Side-chain changes in a minibinder against a bacterial cupin

The target was a bacterial cupin type-2 domain-containing protein.

Target sequence: MKKINIIEEGPFKDTGHGTLWVHDSANFRIVNFNFKAGQQLAVHSHDVDGELSIVVLSGEGEFLGADDATIPAKTGDVLVCPIATPHGIRSITDMRVLVTIAPPP

Starting minibinder: GIKVEAFDADNKKISAEVDSVIDSRVFISVSGVPGYENESLNFELNLDKNTVIRLFSPPVKASFRVKVKDKKTGKKYILESNGKTGEYTFYEEQ

Predicted complex (target, then binder):
């Protein structure tokens, strides 16, 4: 049984998003990303079968998609998409997200 | 533990950190790369297999390198980014 408190342990960084590795196994991966305002995870995808979720734990920003598509993202929102679908995150305020990926790419 | 130090194409020091270590798998973040200042670049390095995986984003069009030292074994490794091809190489320094 493993517990991590993201608010207490998840770092912010001045020169790019902070990253906290919560879990990594053959079944699934959980990673916390923490953005100071204006930081991002560029749009990307992996050519694998599987799905991911992105939960906004705090703050506001945008979910990013193909062809410069954006969807507003705020605290409490959950994005679910295939791993192979282009996805990214850009923060407007300081922002914390939790990403679960199954299976790990 | 594991120590990391990163440099851009002009040999100027940029930020690198060890985010996690699971056996021989070392997860690092590199930031401050010119042209990518709003992003962290995440990598999984395997010290036993000398392999590298870029995590969570597409390859960048920027050259940089990361020096890696395993203080337990004294072994040293280099991660290199080829800004022209977007390819990464990871190898033990002799």
């Amino acid at each position: 049984m493993k517990k991590i408190n993201i608010i207490e342990e998840g770092p912010f960084k001045d020169t790019g998003h902070g990253t906290l590795w919560v879990h990594d196994s053959a079944n699934f991966r959980i990673v916390n990303f923490n953005f100071k305002a204006g930081q991002q995870l560029a749009v990307h995808s992996h050519d694998v079968d599987g799905e991911l979720s992105i939960v906004v734990l705090s703050g506001e920003g945008e979910f990013l998609g193909a062809d410069d598509a954006t969807i507003p993202a705020k605290t409490g929102d959950v994005l679910v998409c295939p791993i192979a679908t282009p996805h990214g995150i850009r923060s407007i305020t300081d922002m914390r997200v939790l990403v679960t990926i199954a299976p790990p790419p | 533990g594991i120590k990391v130090e990163a440099f851009d194409a002009d040999n100027k020091k940029i930020s690198a950190e060890v985010d996690s270590v699971i056996d021989s798998r070392v997860f690092i973040s590199v930031s401050g790369v010119p042209g990518y200042e709003n992003e962290s670049l995440n990598f999984e390095l395997n010290l036993d297999k000398n392999t590298v995986i870029r995590l969570f984003s597409p390859p960048v069009k920027a050259s940089f390198r990361v020096k890696v030292k395993d203080k337990k074994t004294g072994k040293k490794y280099i991660l290199e980014s080829n800004g022209k091809t977007g390819e990464y190489t990871f190898y033990e320094e002799q």

Every structure and every effect on binding described here came from computed models of the complex, and none was measured.

The first variant was S29Q/N38Y. Binder Ser29, on strand 3, only grazed target Lys13 and Thr19, while binder Asn38, in a loop, shared a main-chain hydrogen bond with target Gln40. The variant was predicted to keep about the same affinity, so the starting design remained the parent. Gln29 hydrogen-bonded to target Lys13 and His17, and Tyr38 lay against target Ala42, but binder Glu39 let go of target Gln40 and binder Ser40 came off target Gly16. The gains and losses may simply have cancelled.

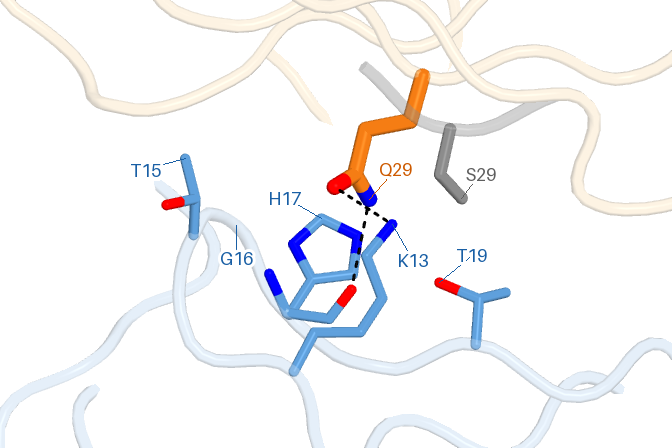
S29Q near target Lys13, His17 and Thr19, with the old side chain in gray, the new one in orange and target residues in blue. The close-ups each come from a single predicted structure, whose polar contacts are dashed; a bond that most other predictions lack is treated as absent in the text.

S40T/P58L altered two binder loops. Ser40 rested on target Gly16 and His17, hydrogen-bonding to the His17 backbone, and Pro58 sat against target Ala42 and His44. The predicted effect on binding was unfavorable. Thr40 reproduced the serine's contacts, whereas Leu58 kept His44 and lost Ala42. Losing the proline's fit or rigidity could have been the cost, although neither change was tried alone.

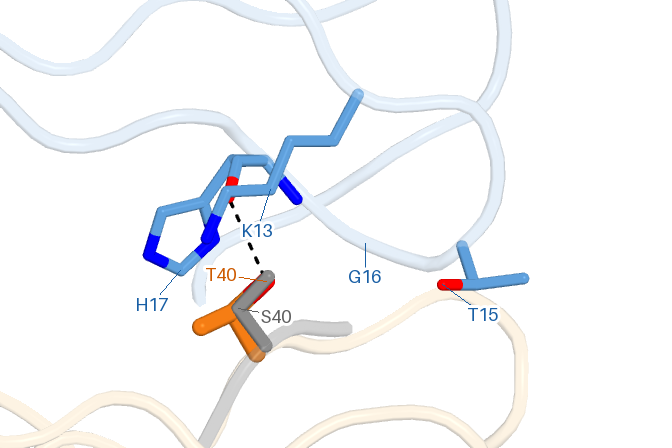
S40T beside target Gly16 and His17.

S31N replaced a strand 3 serine that nestled against target Thr15 and hydrogen-bonded to both its backbone and its side chain. In silico, this looked like a downgrade. The binder could no longer be placed reliably on the target, leaving no new contacts to read. A small hydroxyl probably suited this close approach better than a longer amide.

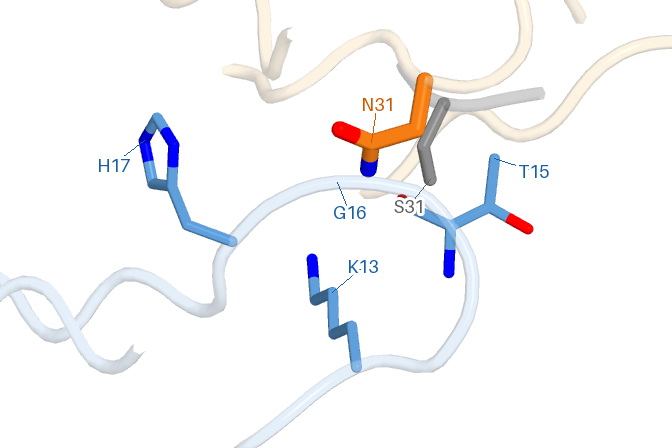
S31N with target Lys13, Thr15, Gly16 and His17.

F27I, on the same strand, removed a ring that lay against target Trp21. The variant was predicted to lose affinity, and its model gave no trustworthy binding arrangement. Isoleucine is hydrophobic too, but its branched shape presumably could not replace a flat aromatic surface against the indole.

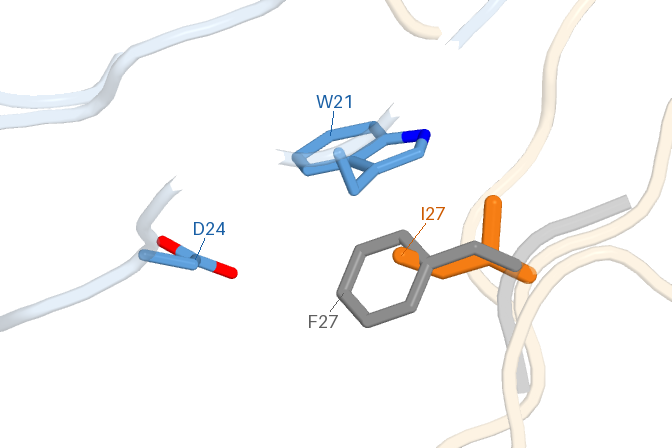
F27I near target Trp21 and Asp24.

R25L/N42S changed two polar positions. Binder Arg25, on strand 3, formed a salt bridge with target Asp24 while lying near the like charge of target Arg29. Binder Asn42, on strand 4, hydrogen-bonded to target His17 and Thr19. The computed verdict was strongly unfavorable, and the complex was too uncertain to interpret. Leucine cannot form a salt bridge and serine may have been too short to reach both partners, so either change could have contributed.

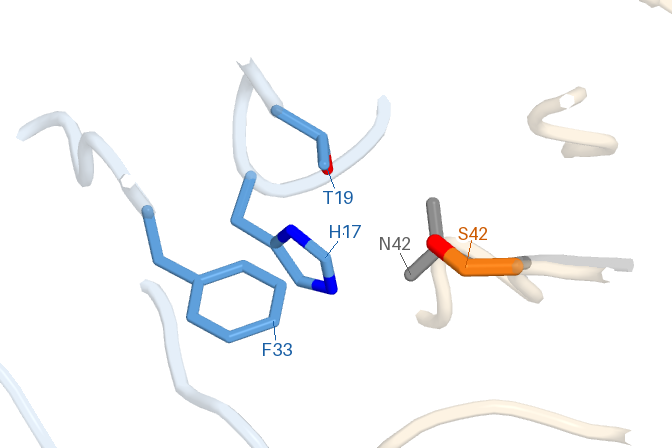
N42S with target His17, Thr19 and Phe33.

E39P/F56Y involved the binder's loops. Glu39 leaned on target Gln40 and hydrogen-bonded to it. Phe56 sat among target Trp21, Val31, Phe33 and Leu41, with its backbone hydrogen-bonded to target His44. The model made this pair look like a step down. Pro39 still touched Gln40 without the hydrogen bond, and Tyr56 lost Val31 and His44. The bonds from binder Asn38 to target Gln40 and from binder Asn42 to target Thr19 also went. A hydroxyl may have been unwelcome in the hydrophobic pocket, or proline may have distorted its own loop.

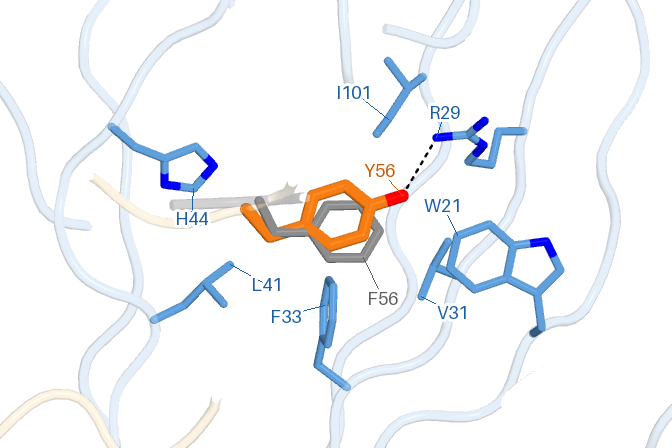
F56Y among target Trp21, Val31, Phe33, Leu41 and His44.

R25F exchanged only the arginine that paired with target Asp24. The variant was predicted to lose a great deal of affinity, with no dependable placement of the binder. Together with the earlier leucine variant, this suggested that the salt bridge was worth much more than any relief from repulsion by target Arg29.

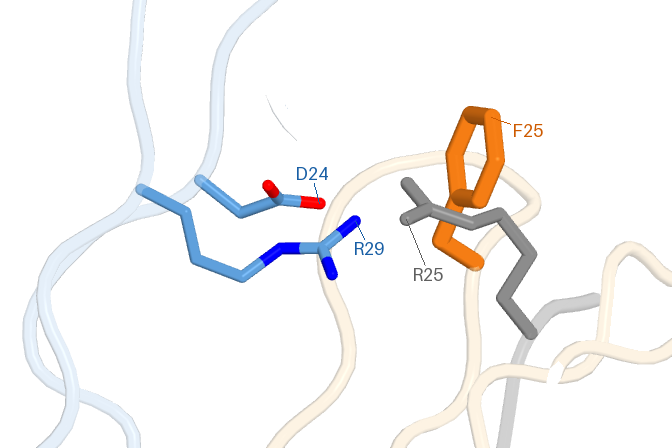
R25F near target Asp24 and Arg29.

D23G removed a binder loop side chain that had no persistent contact with the target. The predicted effect was favorable, and this variant became the parent. Gly23 made no persistent contact either, so the contacts did not explain the gain. Glycine may have eased the turn between strands 2 and 3, or it may have helped to remove a negative charge two residues from binder Arg25.

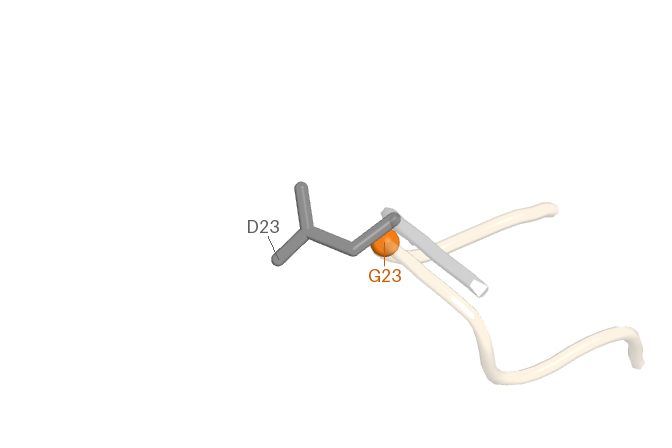
D23G, with no target residue close enough to be drawn.

I22F/E39Y was made on that new parent. Binder Ile22, on strand 2, just brushed target Asp24, and binder Glu39 held its hydrogen bond to target Gln40. Computationally, this looked like a large downgrade. Phe22 pressed against Asp24 and Tyr39 against target Gln40 and Ala42, but the hydrogen bonds to Gln40 from binder positions 38 and 39 were gone. Trading polar bonds for bulk and setting a nonpolar ring beside a carboxylate were both plausible costs.

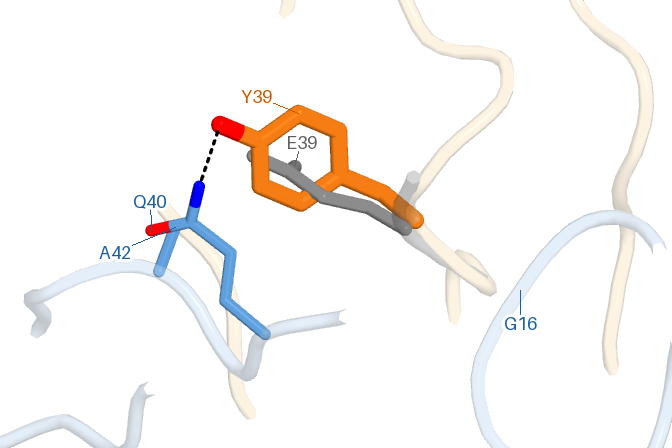
E39Y with target Gly16, Gln40 and Ala42.

F27L put leucine in place of the binder ring against target Trp21. The variant was predicted to bind far more weakly, and its position on the target was uncertain. With both isoleucine and leucine falling short, albeit in different parents, the site appeared to need the ring's shape as well as its hydrophobicity.

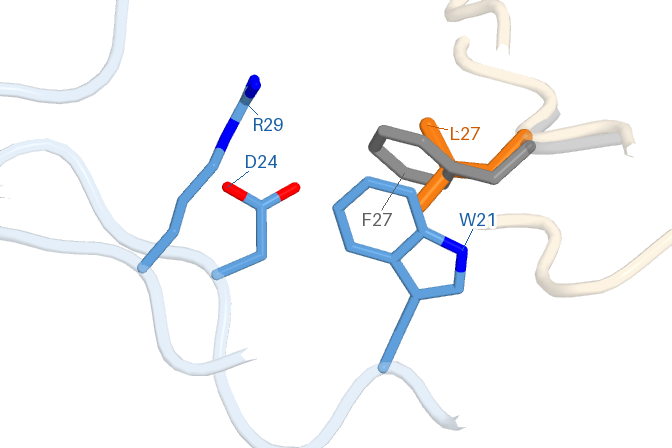
F27L near target Trp21, Asp24 and Arg29.

K3E reversed a charge on binder strand 1, where the lysine had no lasting contact with the target. The computed effect was neutral, and the change was not kept. Glu3 likewise found no partner on the target, which probably explained the indifference.

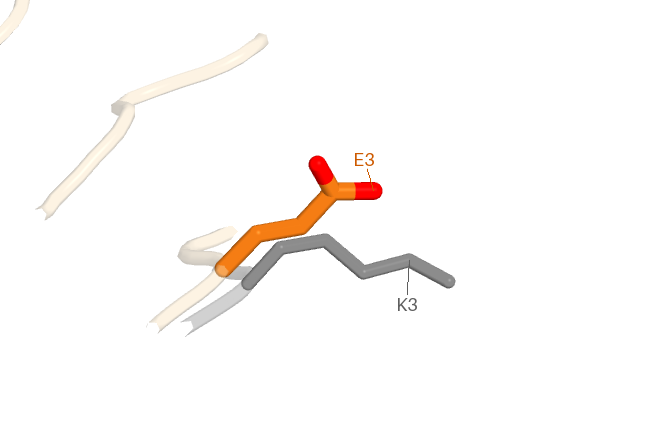
K3E, with no target residue near enough to show.

I22N/S57H changed two marginal contacts: binder Ile22 skimmed target Asp24, and binder Ser57, in a loop, skimmed target His44. In silico, the pair looked like an upgrade, and both changes joined D23G in the parent. Asn22 hydrogen-bonded to the backbone and side chain of Asp24, while His57 made only glancing contact with His44. An amide is a natural partner for aspartate and offered the most visible explanation, but the gain could not be assigned to it alone.

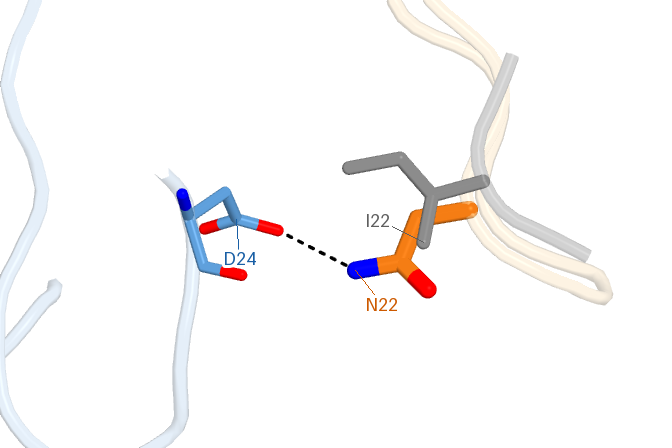
I22N beside target Asp24.

F43Y/I53A altered residues on binder strands 4 and 5, neither of which engaged the target consistently. The prediction was favorable, and this variant became the parent. The new side chains made no consistent target contact either, but the backbone of binder Leu55 gained a hydrogen bond to target His46. One or both changes may have adjusted the binder's own packing and so repositioned that loop.

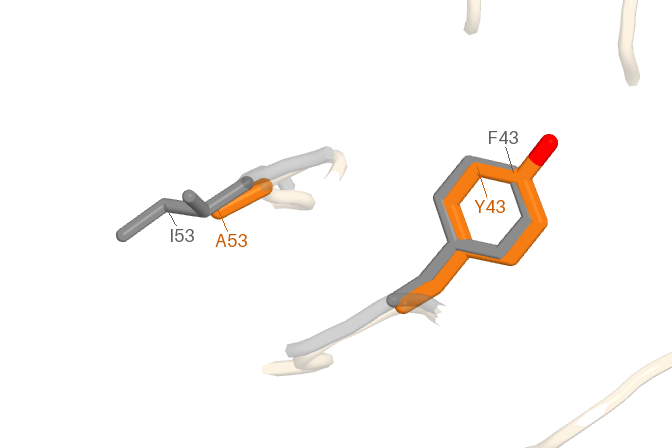
F43Y/I53A, with no target residue within drawing distance.

S31D placed a carboxylate where the binder's serine hydrogen-bonded to the backbone and side chain of target Thr15. The variant was expected from its model to lose affinity. Asp31 and binder Glu17 both gained salt bridges to target Lys13, and binder Phe27 reached target Asp24. However, Asp31 held Thr15 without the bond to its backbone, and hydrogen bonds from binder Ser29, Glu37 and Asn42 to target Lys13, Gly16 and Thr19, respectively, disappeared. As with asparagine, a larger side chain seemed to fit poorly here, and the new charge pairs apparently did not compensate.

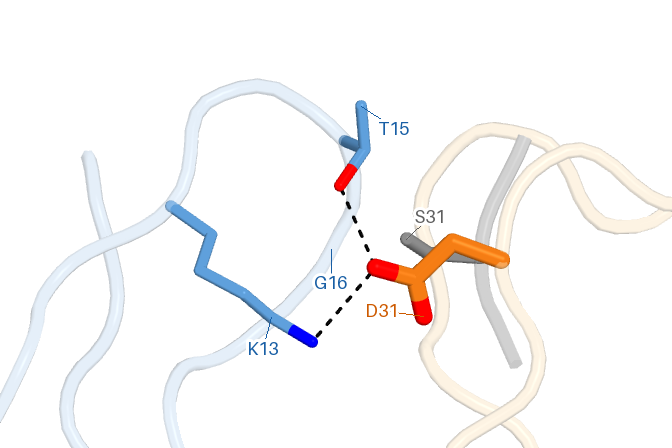
S31D with target Lys13, Thr15 and Gly16.

H57T replaced the binder histidine that only lightly met target His44. In the calculation, this looked like a severe downgrade. Thr57 met His44 just as lightly and binder Phe56 picked up target Ile101, but binder Leu55 lost its backbone bond to target His46. His57 thus seemed to matter more than its direct contact implied, perhaps by supporting a loop conformation that the β-branched threonine disfavored.

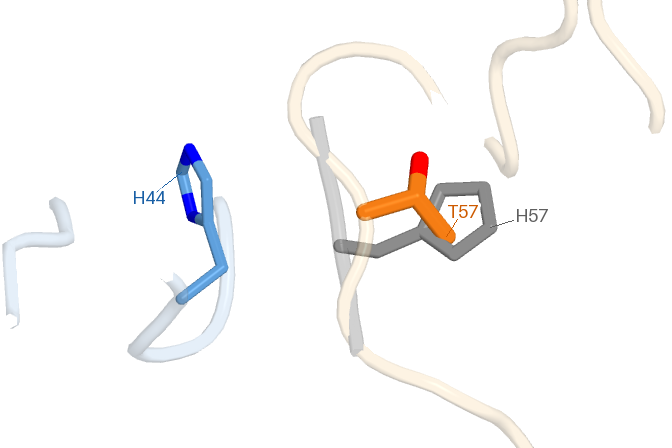
H57T beside target His44.

N38H/F56Q changed binder Asn38, whose main chain bonded to target Gln40, and binder Phe56, which in this parent lay against target Trp21, Val31 and Phe33. The predicted effect was strongly unfavorable, and no credible bound arrangement emerged. Putting a polar amide into the hydrophobic pocket was the likelier cause, though a contribution from His38 could not be excluded.

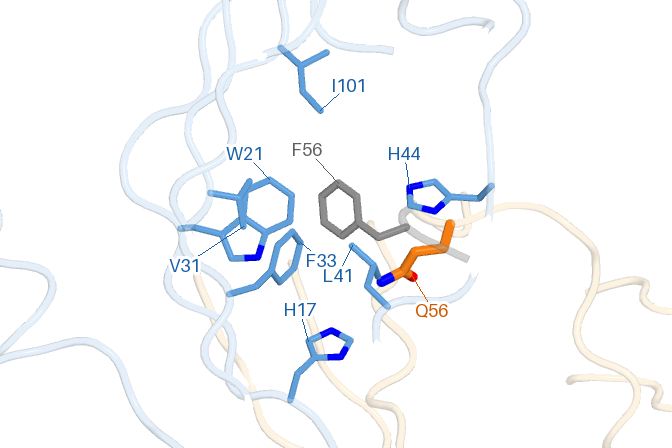
F56Q among target Trp21, Val31, Phe33 and Leu41.

N42F put a ring in place of the binder amide that bridged target His17 and Thr19. The variant was predicted to suffer a large loss of affinity. Phe42 contacted both residues and target Phe33, and binder Asp19 came against target Trp21, but the ring could not make the amide's hydrogen bonds. Binder Ser29 and Ser31 also lost hydrogen bonds to target Lys13 and Thr15, respectively, and binder Glu44 lost its salt bridge to target Arg29. The added bulk probably disturbed polar pairings across the sheet.

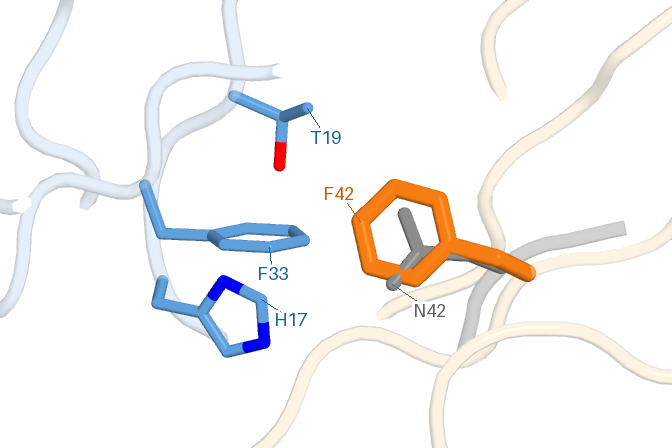
N42F with target His17, Thr19 and Phe33.

The best design overall was therefore I22N/D23G/F43Y/I53A/S57H, which had a confidently modelled interface and was predicted to bind far better than the start.

Final minibinder: GIKVEAFDADNKKISAEVDSVNGSRVFISVSGVPGYENESLNYELNLDKNTVARLFHPPVKASFRVKVKDKKTGKKYILESNGKTGEYTFYEEQ

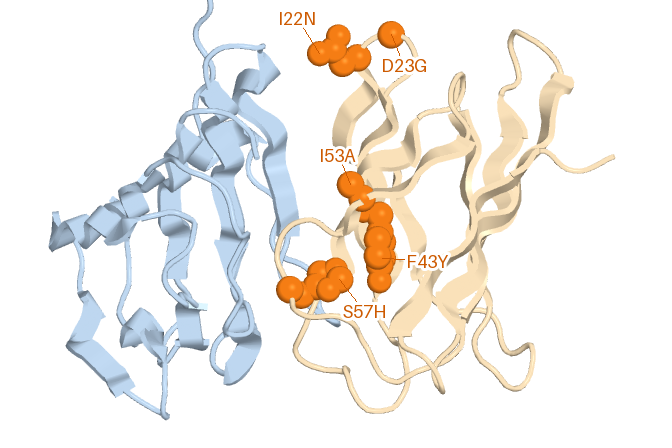
The whole final complex, with the target in pale blue, the binder in pale orange and the side chains that differ from the start as orange spheres.

Taken together, the predictions favored a binder that surrounded target Trp21 with Ser20, Phe27, Leu55 and Phe56, the last also reaching target Val31 and Phe33. Phenylalanine was preferred over aliphatic side chains at binder position 27. It also appeared preferable to more polar ones at 56, although that position was changed only in pairs.

Around this hydrophobic center, the models favored closely fitted polar groups on the binder: a positive Arg25 for target Asp24, a small Ser31 hydroxyl for target Thr15, and an Asn42 amide for target His17 and Thr19. In the final complex, binder Ser29 and Ser40 bonded to target Lys13, binder Glu44 paired with target Arg29, and the binder loop from Glu37 to Ser40 held target Gly16, His17 and Gln40. The predictions also supported keeping binder Gly23, His57 and the Tyr43/Ala53 pair, whose benefits seemed indirect. Binder Asn22 came along with His57, but its bonds to target Asp24 were not among the final model's contacts.

The changes to avoid, by these predictions, were hydrophobic replacements for binder Arg25 or Asn42, larger side chains at 31, threonine at 57, and loss of the phenylalanines at 27 and probably 56. New contacts generally did not improve predicted binding when they came at the expense of existing hydrogen bonds.